# Computational notebook: a 73-residue minibinder against a nucleotidyl transferase domain protein

The target was a polymerase nucleotidyl transferase domain-containing protein from an unclassified Candidatus Bathyarchaeota. Every structure and every binding outcome below was computed from models of the target and binder together; none was measured.

Target sequence: MDNLFEYPRLRVLVLFFDEPYRDFHLREVAKLAGVSPSTAKRFLGFYVARGFLVRSRKVNLGLFRADAANLGFRFMKLGYFMVKAESLIRFLGRVFEGSSVVLYGSCARGEDDRESDMDLLVVGKRVKRVDLSRFEKELDRKVTLLVYTCGEWEEKARMDKPFYERILVDGVVLHGDLPVVGG

Starting binder sequence: ERSILERIFEFFERQVEQIERQIRRIRRRTRNRRRARRLVRVYRRKLRRDPELAEFLREMMRDARRRRRRRRR

A model of the two together, with the target as the first chain:
Amino acid sequence: MDNLFEYPRLRVLVLFFDEPYRDFHLREVAKLAGVSPSTAKRFLGFYVARGFLVRSRKVNLGLFRADAANLGFRFMKLGYFMVKAESLIRFLGRVFEGSSVVLYGSCARGEDDRESDMDLLVVGKRVKRVDLSRFEKELDRKVTLLVYTCGEWEEKARMDKPFYERILVDGVVLHGDLPVVGG
Amino acid sequence: ERSILERIFEFFERQVEQIERQIRRIRRRTRNRRRARRLVRVYRRKLRRDPELAEFLREMMRDARRRRRRRRR
């Protein structure tokens, strides 16, 4: 983990990236993030004030959860995810040089949870199957790779316009260019 | 040596450049004018830097530096 240990406030937030729909008790956060309960309370309050987290309306329960729709929360989650995926992104850029590589789906929107796949689209020249198991272990999630030649992508874009539109709207370009089809 | 927080911030800076490139490609390559305008609007909203996010990242980096100094004593 890229120096996450040195950033205890970020360690607290990451718990909510992984389980954005779960309620966490204050002492549980303290234990999982490796900080004192008073420190956890301070960090949780910081995130509530910024809208990343919501405190339970039953205040005597000391429960917190992510505001998963908050744009700042989603952007920070995506940024953190991209840093964690840096080795995979570099690998894909080498293997698929000359192609477009695009992150899509829930990860690209910051809407993923622990069970979500990392969905990747490649458009360009056909390449032999690649082994992503090392990266799946590193990221602790399945990586799904969907590969099209340019011609196949043009056909897909024509036959499944809603999917094509989502790639254009939500996609995060990791390598190359956005795979826009003319016409 | 770049911290994890600096790398997150740099990712967002690179995304601004990528989004500008994406807008140019959409305008050049997407022939349906309504679709092109809709997509450009989406990407212009993404281009807007969130000053609150930038300040949040800076504050977290300041806190991390203060914590490292205390631990080194």
């Amino acid at each position: 983990m890229d120096n996450l240990f040195e950033y205890p406030r970020l360690r607290v937030l990451v718990l909510f990236f992984d389980e954005p729909y779960r309620d966490f008790h204050l002492r549980e956060v303290a234990k999982l993030a490796g900080v004192s309960p008073s420190t956890a309370k301070r960090f949780l309050g910081f995130y509530v004030a910024r809208g990343f987290l919501v405190r339970s309306r039953k205040v005597n329960l000391g429960l917190f959860r992510a505001d998963a729709a908050n744009l700042g929360f989603r952007f920070m989650k995506l940024g953190y995810f991209m840093v964690k995926a840096e080795s995979l992104i570099r690998f894909l850029g080498r293997v698929f040089e000359g192609s477009s590589v695009v992150l899509y789906g829930s990860c690209a929107r910051g809407e993923d949870d622990r069970e979500s796949d990392m969905d990747l689209l490649v458009v360009g020249k056909r390449v032999k199957r690649v082994d992503l198991s090392r990266f799946e272990k590193e990221l602790d999630r399945k990586v799904t790779l969907l590969v099209y030649t340019c011609g196949e992508w043009e056909e897909k874009a024509r036959m499944d316009k809603p999917f094509y539109e989502r790639i254009l709207v939500d996609g995060v370009v990791l390598h190359g260019d956005l795979p826009v089809v003319g016409g | 040596e770049r911290s994890i927080l600096e790398r997150i911030f740099e990712f967002f800076e690179r995304q601004v450049e990528q989004i500008e490139r994406q807008i140019r490609r959409i305008r050049r390559r997407t022939r349906n004018r309504r679709r092109a305008r809709r997509l450009v609007r989406v990407y212009r909203r993404k281009l807007r830097r969130d000053p609150e996010l930038a300040e949040f990242l800076r504050e977290m980096m300041r806190d991390a530096r203060r914590r490292r100094r205390r631990r080194r004593r």

## Trial 1: Leu39Lys and Leu57Gly

Both substitutions fell on the binder's second helix. Leu39 had rested against target Leu168, and Leu57 against target Met76. The pair was predicted to be harmless, neither improving on the starting design nor falling behind it, so the starting design remained the current lead. In the new model Lys39 hydrogen-bonded to the backbone of target Gly171, while Gly57, with no side chain, had no lasting contact. The binder also shifted: Phe9 and Lys46 now met target Phe75, but Ser3 lost its hydrogen bond to target Tyr7. The new polar contact may have offset the lost apolar ones.

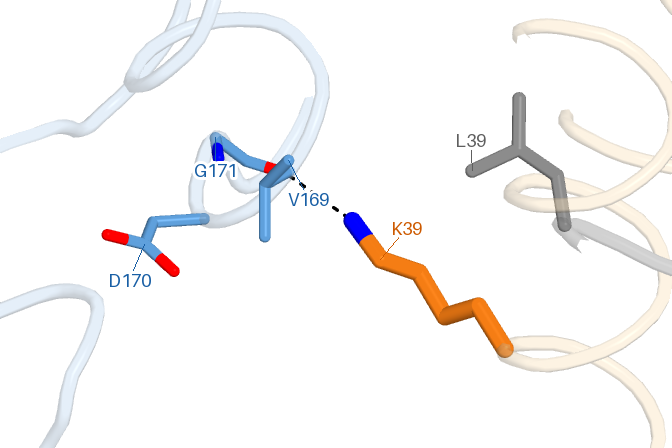
Leu39Lys is shown with the old binder laid onto the new pose, near target Val169, Asp170 and Gly171; the old side chain is gray, the new one orange and the target residues blue. Here and below, any dashes link polar atoms that lie close in one sampled model; the text goes by what most predictions agree on, which may be fewer bonds.

## Trial 2: Ile4Leu, Thr30Phe and Phe56Tyr

Ile4, on the first helix, touched target Asp2, Tyr7, Leu10, Tyr80 and Val83. Thr30, in the loop between the helices, had no lasting contact. Phe56, on the second helix, sat among target Phe46, Arg50, Phe52 and Met76. Together the three substitutions were predicted to be harmful, and the starting design stayed in the lead. Leu4 kept Leu10, Tyr80 and Val83 but lost Asp2 and Tyr7. Phe30 gained target Gly182, whereas Tyr56 kept only light contact with Arg50 and Met76. A likely contributor is the tyrosine's added hydroxyl, which suits a largely apolar pocket less well than plain phenylalanine, though the trial did not isolate it.

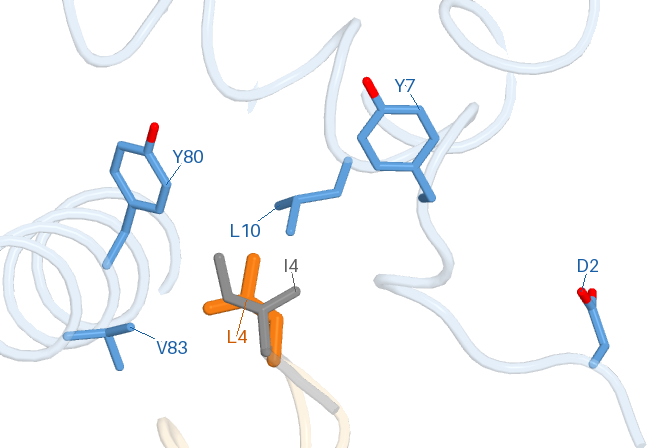
Ile4Leu is shown beside target Asp2, Tyr7, Leu10, Tyr80 and Val83.

## Trial 3: Ile8Leu and Lys46Leu

Ile8, on the first helix, lay against target Met76, Gly79, Tyr80 and Val83. Lys46, on the second, hydrogen-bonded to the backbone of target Val169. The prediction was harmful for this pair, and the current lead did not change. The model of the new complex was too uncertain for its contacts to be read. Leucine at position 46 cannot make a side-chain hydrogen bond, which may have cost something, but the share owed to Ile8Leu is unknown.

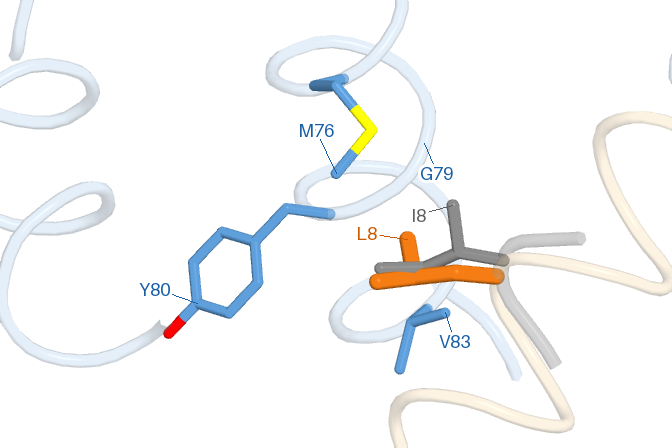
Ile8Leu is shown beside target Met76, Gly79, Tyr80 and Val83.

## Trial 4: Arg31Gly, Lys46Gln and Arg68Lys

Arg31, in the loop, had no lasting contact. Lys46 again started from its hydrogen bond to the backbone of target Val169. Arg68, near the end of the second helix, formed a salt bridge with target Glu6 and a hydrogen bond to target Tyr7. This set, too, was predicted to be harmful, leaving the starting design in the lead. Once more the modelled pose was too unsure to show what the new residues touched. Glutamine is polar but shorter than lysine and uncharged, so it may have reached the target's backbone less well; the trial cannot separate that from the other two changes.

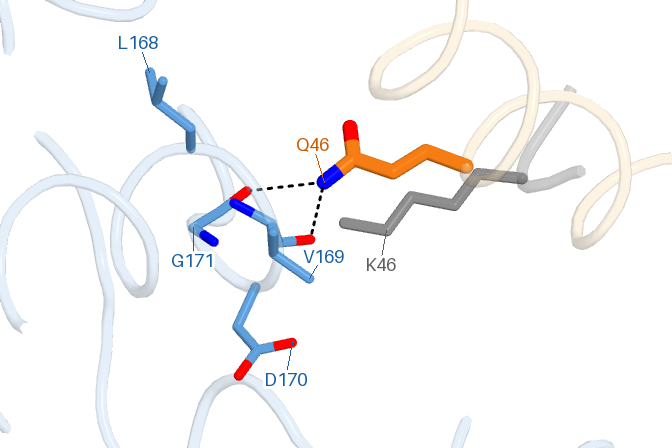
Lys46Gln is shown beside target Leu168, Val169, Asp170 and Gly171.

## Trial 5: Met61Ile

Met61 sat on the second helix without lasting contact with the target, and it was the only residue changed. The substitution was predicted to be helpful, and the Met61Ile design became the current lead. Ile61 made no lasting contact either. Elsewhere, binder Gln22 and Arg29 gained hydrogen bonds to the backbone of target Leu178 and Val180, and Leu39 met target Glu165. The credit belongs to this substitution, but its own contacts do not explain the gain; an effect within the binder is possible.

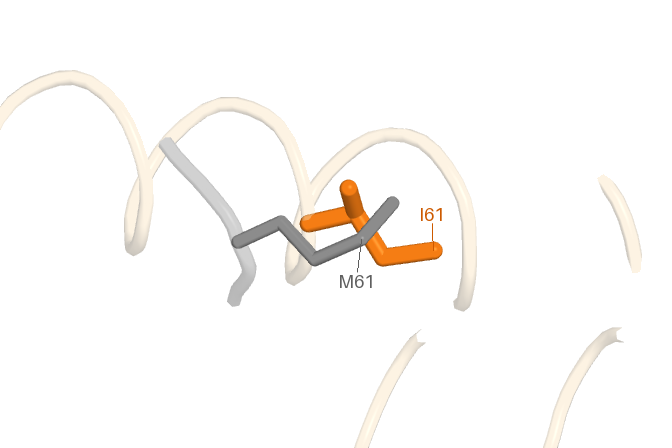
Met61Ile is shown, with no target residue close enough to be drawn.

## Trial 6: Arg7Trp, Ile26Met and Leu53Tyr

Arg7, on the first helix, lay along target Val83 and paired with the opposite charge of target Glu86. Ile26, farther along that helix, touched target Leu178. Leu53, on the second helix, filled space beside target Phe75 and Met76. The combination was predicted to be severely harmful, and the Met61Ile design stayed in the lead. No trustworthy contacts could be read from the new model. Tryptophan and tyrosine are both bulkier than the residues they replaced and may not have fitted, but the drop cannot be assigned to any one substitution.

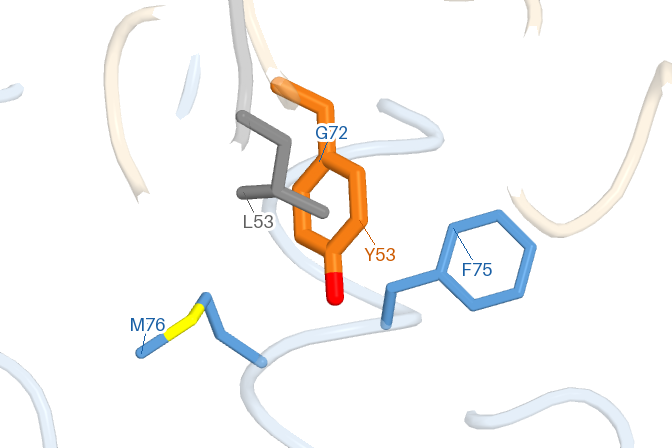
Leu53Tyr is shown beside target Gly72, Phe75 and Met76.

## Trial 7: Arg29Lys, Tyr43His and Arg68Leu

Arg29, at the end of the first helix, touched target Val180, hydrogen-bonded to its backbone and paired backbone to backbone with target Gly183. Tyr43, on the second helix, lay against target Leu178. In this lead Arg68 only grazed target Tyr7. Taken together, these substitutions were predicted to be helpful, and all three were carried into a new lead. Lys29 kept its contact with Val180 but lost the hydrogen bonds. His43 hydrogen-bonded to the backbone of target Leu168, and Leu68 lightly met Glu6 and Tyr7. Binder Arg7 also gained a salt bridge with target Asp2, while Lys46 lost contacts with Val169 and Gly171. The polar histidine ring may have helped, but no single substitution can claim the gain.

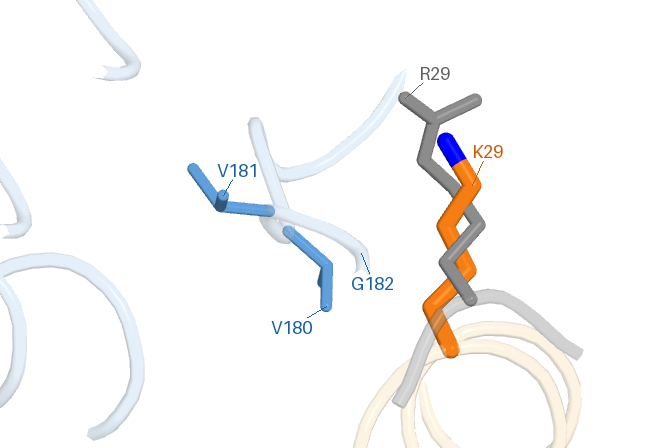
Arg29Lys is shown beside target Val180, Val181 and Gly182.

## Trial 8: Arg2His, Leu5Phe and Arg31Ser

Arg2, in the loop before the first helix, lightly touched target Asp2. Leu5, on that helix, sat against target Tyr7 and Leu10. Arg31, in the loop between the helices, rested on target Gly183. The predicted effect was harmless, with no real movement either way, and the lead from trial 7 was kept. His2 had no lasting contact, Ser31 still met Gly183, and Phe5 kept Tyr7 and Leu10 while adding Met76. Phenylalanine is apolar like leucine, which plausibly explains why this spot accepted it.

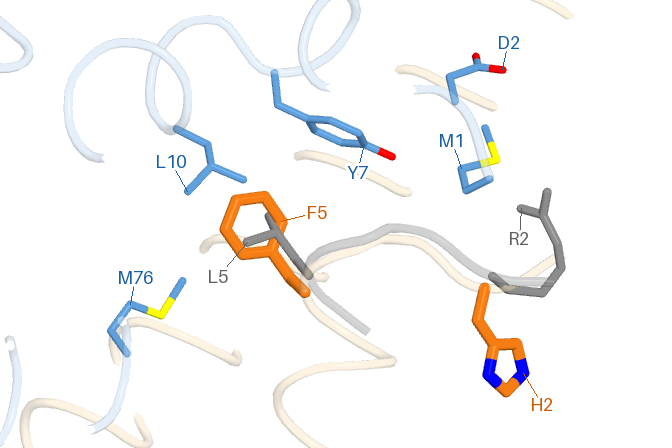
Leu5Phe and Arg2His are shown beside target Met1, Asp2, Tyr7, Leu10 and Met76.

## Trial 9: Arg35Lys and Leu39Ala

Arg35, early in the second helix, lay against target Tyr164. Leu39, about a turn later, covered target Leu168. These substitutions were predicted to be harmful as a pair, and the trial 7 design continued as the lead. Lys35 formed a salt bridge with target Glu165, but Ala39 made only slight contact with target Val169. Salt bridges from binder Arg7 to target Asp2 and from binder Glu59 to target Arg50 also disappeared. Alanine probably leaves too little side chain here: it lacks leucine's apolar bulk and also the polar group that let Lys39 hydrogen-bond in trial 1.

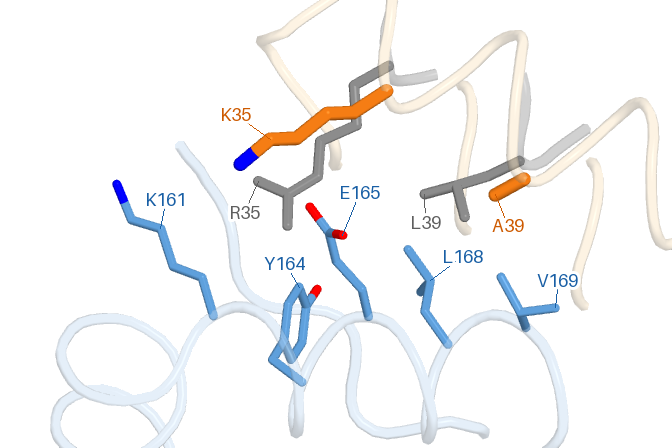
Arg35Lys and Leu39Ala are shown beside target Lys161, Tyr164, Glu165, Leu168 and Val169.

## Trial 10: Phe11Leu, Arg49Ile and Arg67Ile

Phe11, midway along the first helix, touched target Leu78, Gly79 and Met82. On the second helix, Arg49 lay over target Phe75 and Arg67 against target Pro8. As a group the three were predicted to be harmful, so the lead was unchanged. Leu11 kept Met82 and gained Val83 but lost Leu78 and Gly79. Ile49 met Leu71 as well as Phe75, and Ile67 moved to Tyr7. The smaller leucine may have filled the space left by phenylalanine less fully, although the other two substitutions could also have contributed.

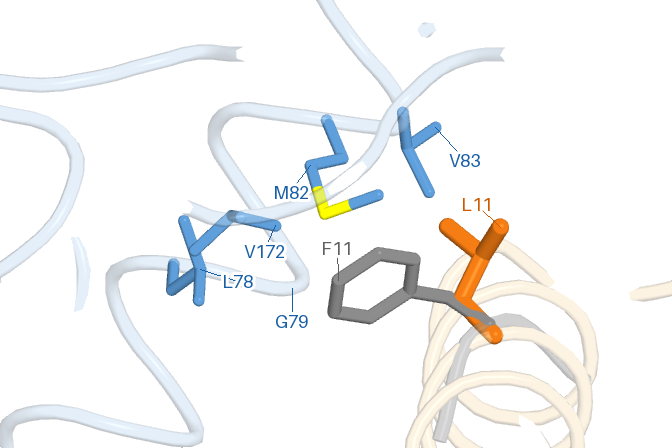
Phe11Leu is shown beside target Leu78, Gly79, Met82, Val83 and Val172.

## Trial 11: Gln22Asn, Arg49Gln and Arg67Leu

Gln22, on the first helix, touched target Val173, Asp177 and Leu178, with hydrogen bonds to Asp177 and to the backbone of Leu178. Arg49 and Arg67, on the second, still lay against target Phe75 and Pro8. This time the set was predicted to be helpful, and all three substitutions entered the new lead. Asn22 kept only Leu178, Gln49 touched Leu71 and Phe75, and Leu67 had no lasting contact. Binder Lys29 regained its hydrogen bond to the backbone of Val180 and its backbone pairing with Gly183. Since the changed residues mostly lost contacts, their own interactions do not account for the gain.

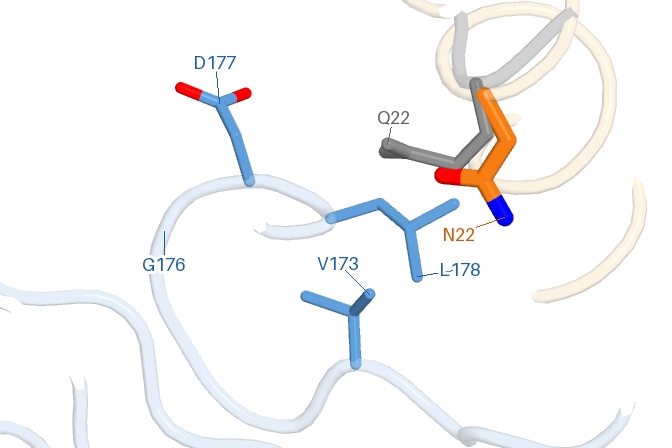
Gln22Asn is shown beside target Val173, Gly176, Asp177 and Leu178.

## Trial 12: Ala64His and Leu68Met

Both positions lie near the end of the second helix. Ala64 rested on target Tyr7, and Leu68 lightly touched target Glu6 and Tyr7. Replacing them was predicted to be harmless, and the trial 11 design remained in the lead. His64 still met Tyr7, and Met68 kept a slight contact with Glu6. Methionine is apolar like leucine, so little changed in character at position 68.

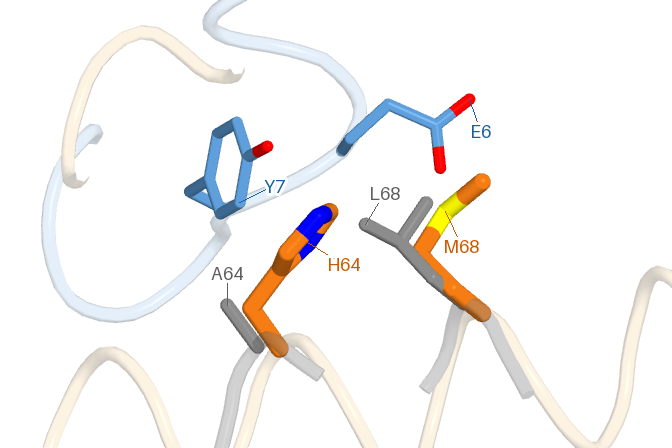
Ala64His and Leu68Met are shown beside target Glu6 and Tyr7.

## Trial 13: Arg7Met and Phe11Tyr

On the first helix, Arg7 touched target Val83 and formed a salt bridge with target Glu86, while Phe11 lay against target Leu78, Gly79 and Met82. Neither gain nor loss was predicted: the pair was harmless, and the lead stood. Met7 gave up the salt bridge but kept Val83; Tyr11 lost Leu78 but kept Gly79 and Met82. The backbone of binder Arg2 also gained a hydrogen bond to target Asn3. Tyrosine preserves the aromatic ring, which may be why position 11 tolerated it.

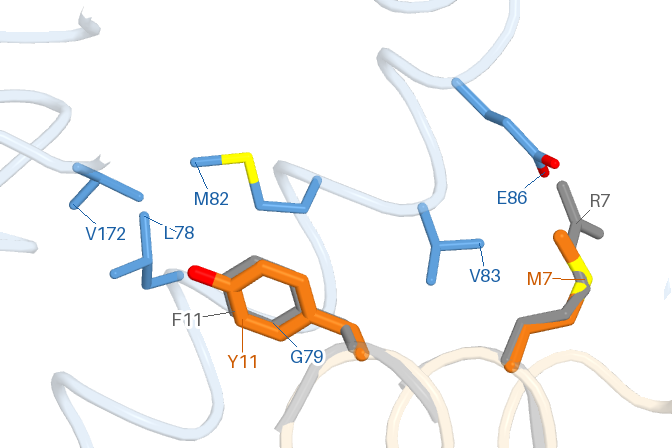
Phe11Tyr and Arg7Met are shown beside target Leu78, Gly79, Met82, Val83, Glu86 and Val172.

## Trial 14: Gln18Tyr and Asp50Ser

Gln18, on the first helix, lay against target Val173, in a strand. Asp50, on the second helix, had no lasting contact. The two substitutions were predicted to be helpful together, and the design carrying both became the current lead. Tyr18 kept Val173 and added a hydrogen bond to the backbone of target Leu174, while Ser50 still touched nothing lastingly. Binder Gln15 gained a hydrogen bond to the backbone of Val173, though Phe12 lost Gly79 and Gln49 lost Phe75. Tyrosine offers both an aromatic face and a polar hydroxyl, a plausible match for this strand, but Asp50Ser was not tested apart from it.

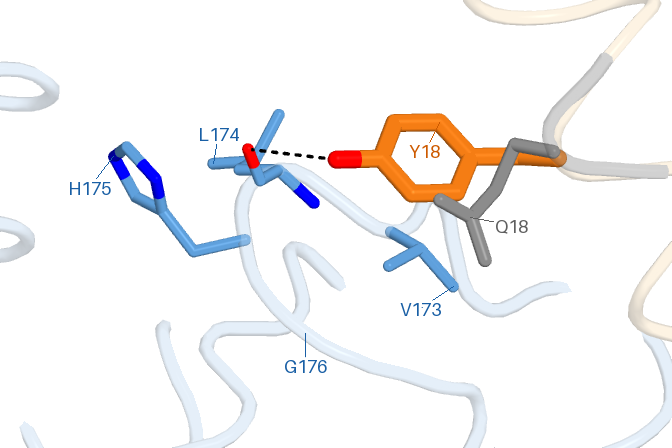
Gln18Tyr is shown beside target Val173, Leu174, His175 and Gly176.

## Trial 15: Leu5Val, Phe56Leu and Ala64Gly

Leu5 touched target Tyr7 and Leu10 from the first helix. On the second, Phe56 sat among target Phe46, Tyr47, Arg50, Phe52 and Met76, and Ala64 met Tyr7. All three side chains were made smaller, and the result was predicted to be harmless; the trial 14 design stayed in the lead. Val5 kept Tyr7 but lost Leu10, Leu56 kept Phe46, Phe52 and Met76, and Gly64 only skimmed Glu6 and Tyr7. Binder Ser3 gained a hydrogen bond to Tyr7. Position 56 remained apolar, which may have limited the cost.

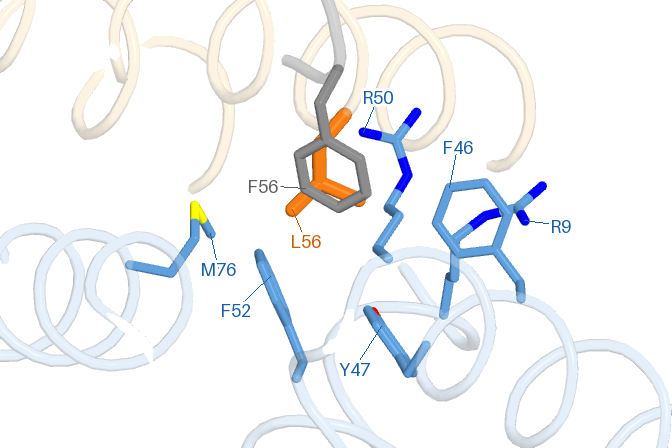
Phe56Leu is shown beside target Arg9, Phe46, Tyr47, Arg50, Phe52 and Met76.

## Trial 16: Gln15Asn, Tyr18Trp and Phe56Leu

On the first helix, Gln15 and Tyr18 hydrogen-bonded to the backbone of target Val173 and Leu174, and Tyr18 also lay against Val173. Phe56 occupied the same pocket as before. This combination was predicted to be harmful, and the lead did not move. Asn15 made only passing contact with target Phe75 and Val172. Trp18 touched Val173 and Gly176 without the hydrogen bond to Leu174, and Leu56 lost Tyr47 and Met76. Lost hydrogen bonds on the first helix are the likelier cause, since Phe56Leu had been harmless in other company, but this remains unproven.

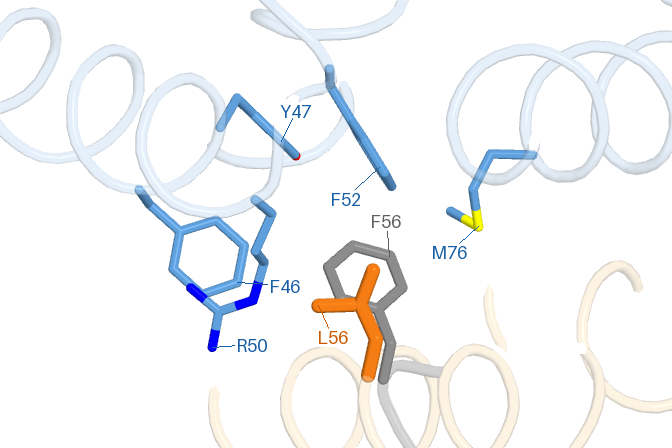
Phe56Leu is shown beside target Phe46, Tyr47, Arg50, Phe52 and Met76.

## Trial 17: Ser3Thr, Ile4Thr and Arg7Lys

Ser3, in the opening loop, touched target Tyr7. Ile4, at the start of the first helix, met Tyr7 and Tyr80. Arg7 lay against target Val83, hydrogen-bonded to its backbone and formed a salt bridge with Glu86. The three substitutions were predicted to be harmless, and the trial 14 design kept its place. Thr3 lightly touched Glu6. Thr4 hydrogen-bonded to target Asn3 and also met Leu10 and Tyr80. Lys7 lost the hydrogen bond but kept Val83 and the salt bridge, as its positive charge would allow.

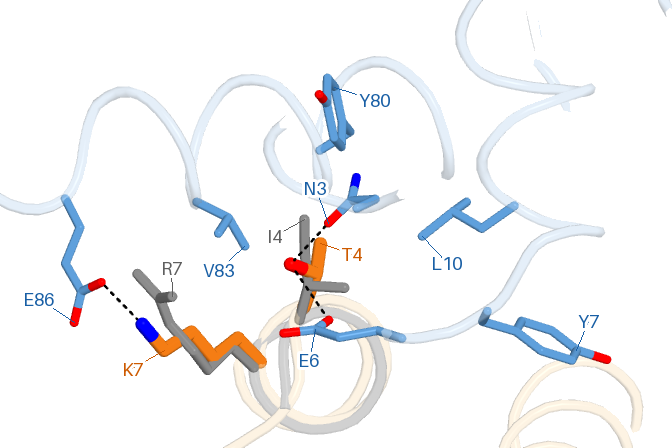
Ile4Thr and Arg7Lys are shown beside target Asn3, Glu6, Tyr7, Leu10, Tyr80, Val83 and Glu86.

## The best design

The overall best was the trial 14 design, predicted to be far better than the starting one. It carried Gln18Tyr, Gln22Asn, Arg29Lys, Tyr43His, Arg49Gln, Asp50Ser, Met61Ile, Arg67Leu and Arg68Leu.

Final binder sequence: ERSILERIFEFFERQVEYIERNIRRIRRKTRNRRRARRLVRVHRRKLRQSPELAEFLREMIRDARRLLRRRRR

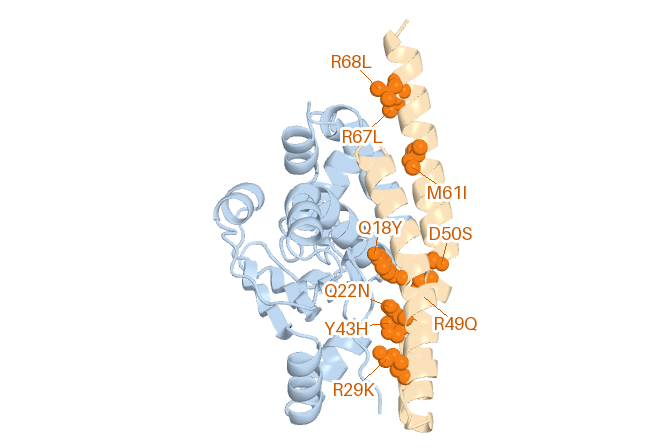
The whole final complex is shown with the target pale blue, the binder pale orange and the side chains that differ from the start as orange spheres.

## What this target wants from a binder

The predictions favor a first helix with an apolar face. Binder positions 4, 5, 8 and 11 cover target Tyr7, Leu10, Met76, Tyr80 and Met82. Position 5 accepted phenylalanine or valine, and position 11 accepted tyrosine, while leucine at 11 appeared only in a harmful set. Position 4 even tolerated threonine. Position 7 took methionine or lysine without harm, but tryptophan there belonged to the worst combination.

Farther along that helix, the favored side chains can hydrogen-bond to the target's backbone: Gln15 to Val173 and Tyr18 to Leu174. Arg25 pairs with Asp177 in the final model, though it was never varied.

On the second helix, Arg35 and Arg38 suit the negative charge of Glu165. Position 39 seems to need more than alanine, and positions 43 and 46 favor polar side chains that reach the backbone of Leu168 and Val169. Position 56 favors an apolar residue: phenylalanine is the safest choice, leucine gave mixed results, and tyrosine appeared only in a harmful set. Position 64 was forgiving, and apolar residues served at 68.

The predictions advise against removing the polar group at 46, or adding bulk at 7 and 53. Most of these lessons come from combined substitutions and so remain tentative. Only Met61Ile was tested alone, and its benefit came without any direct contact with the target.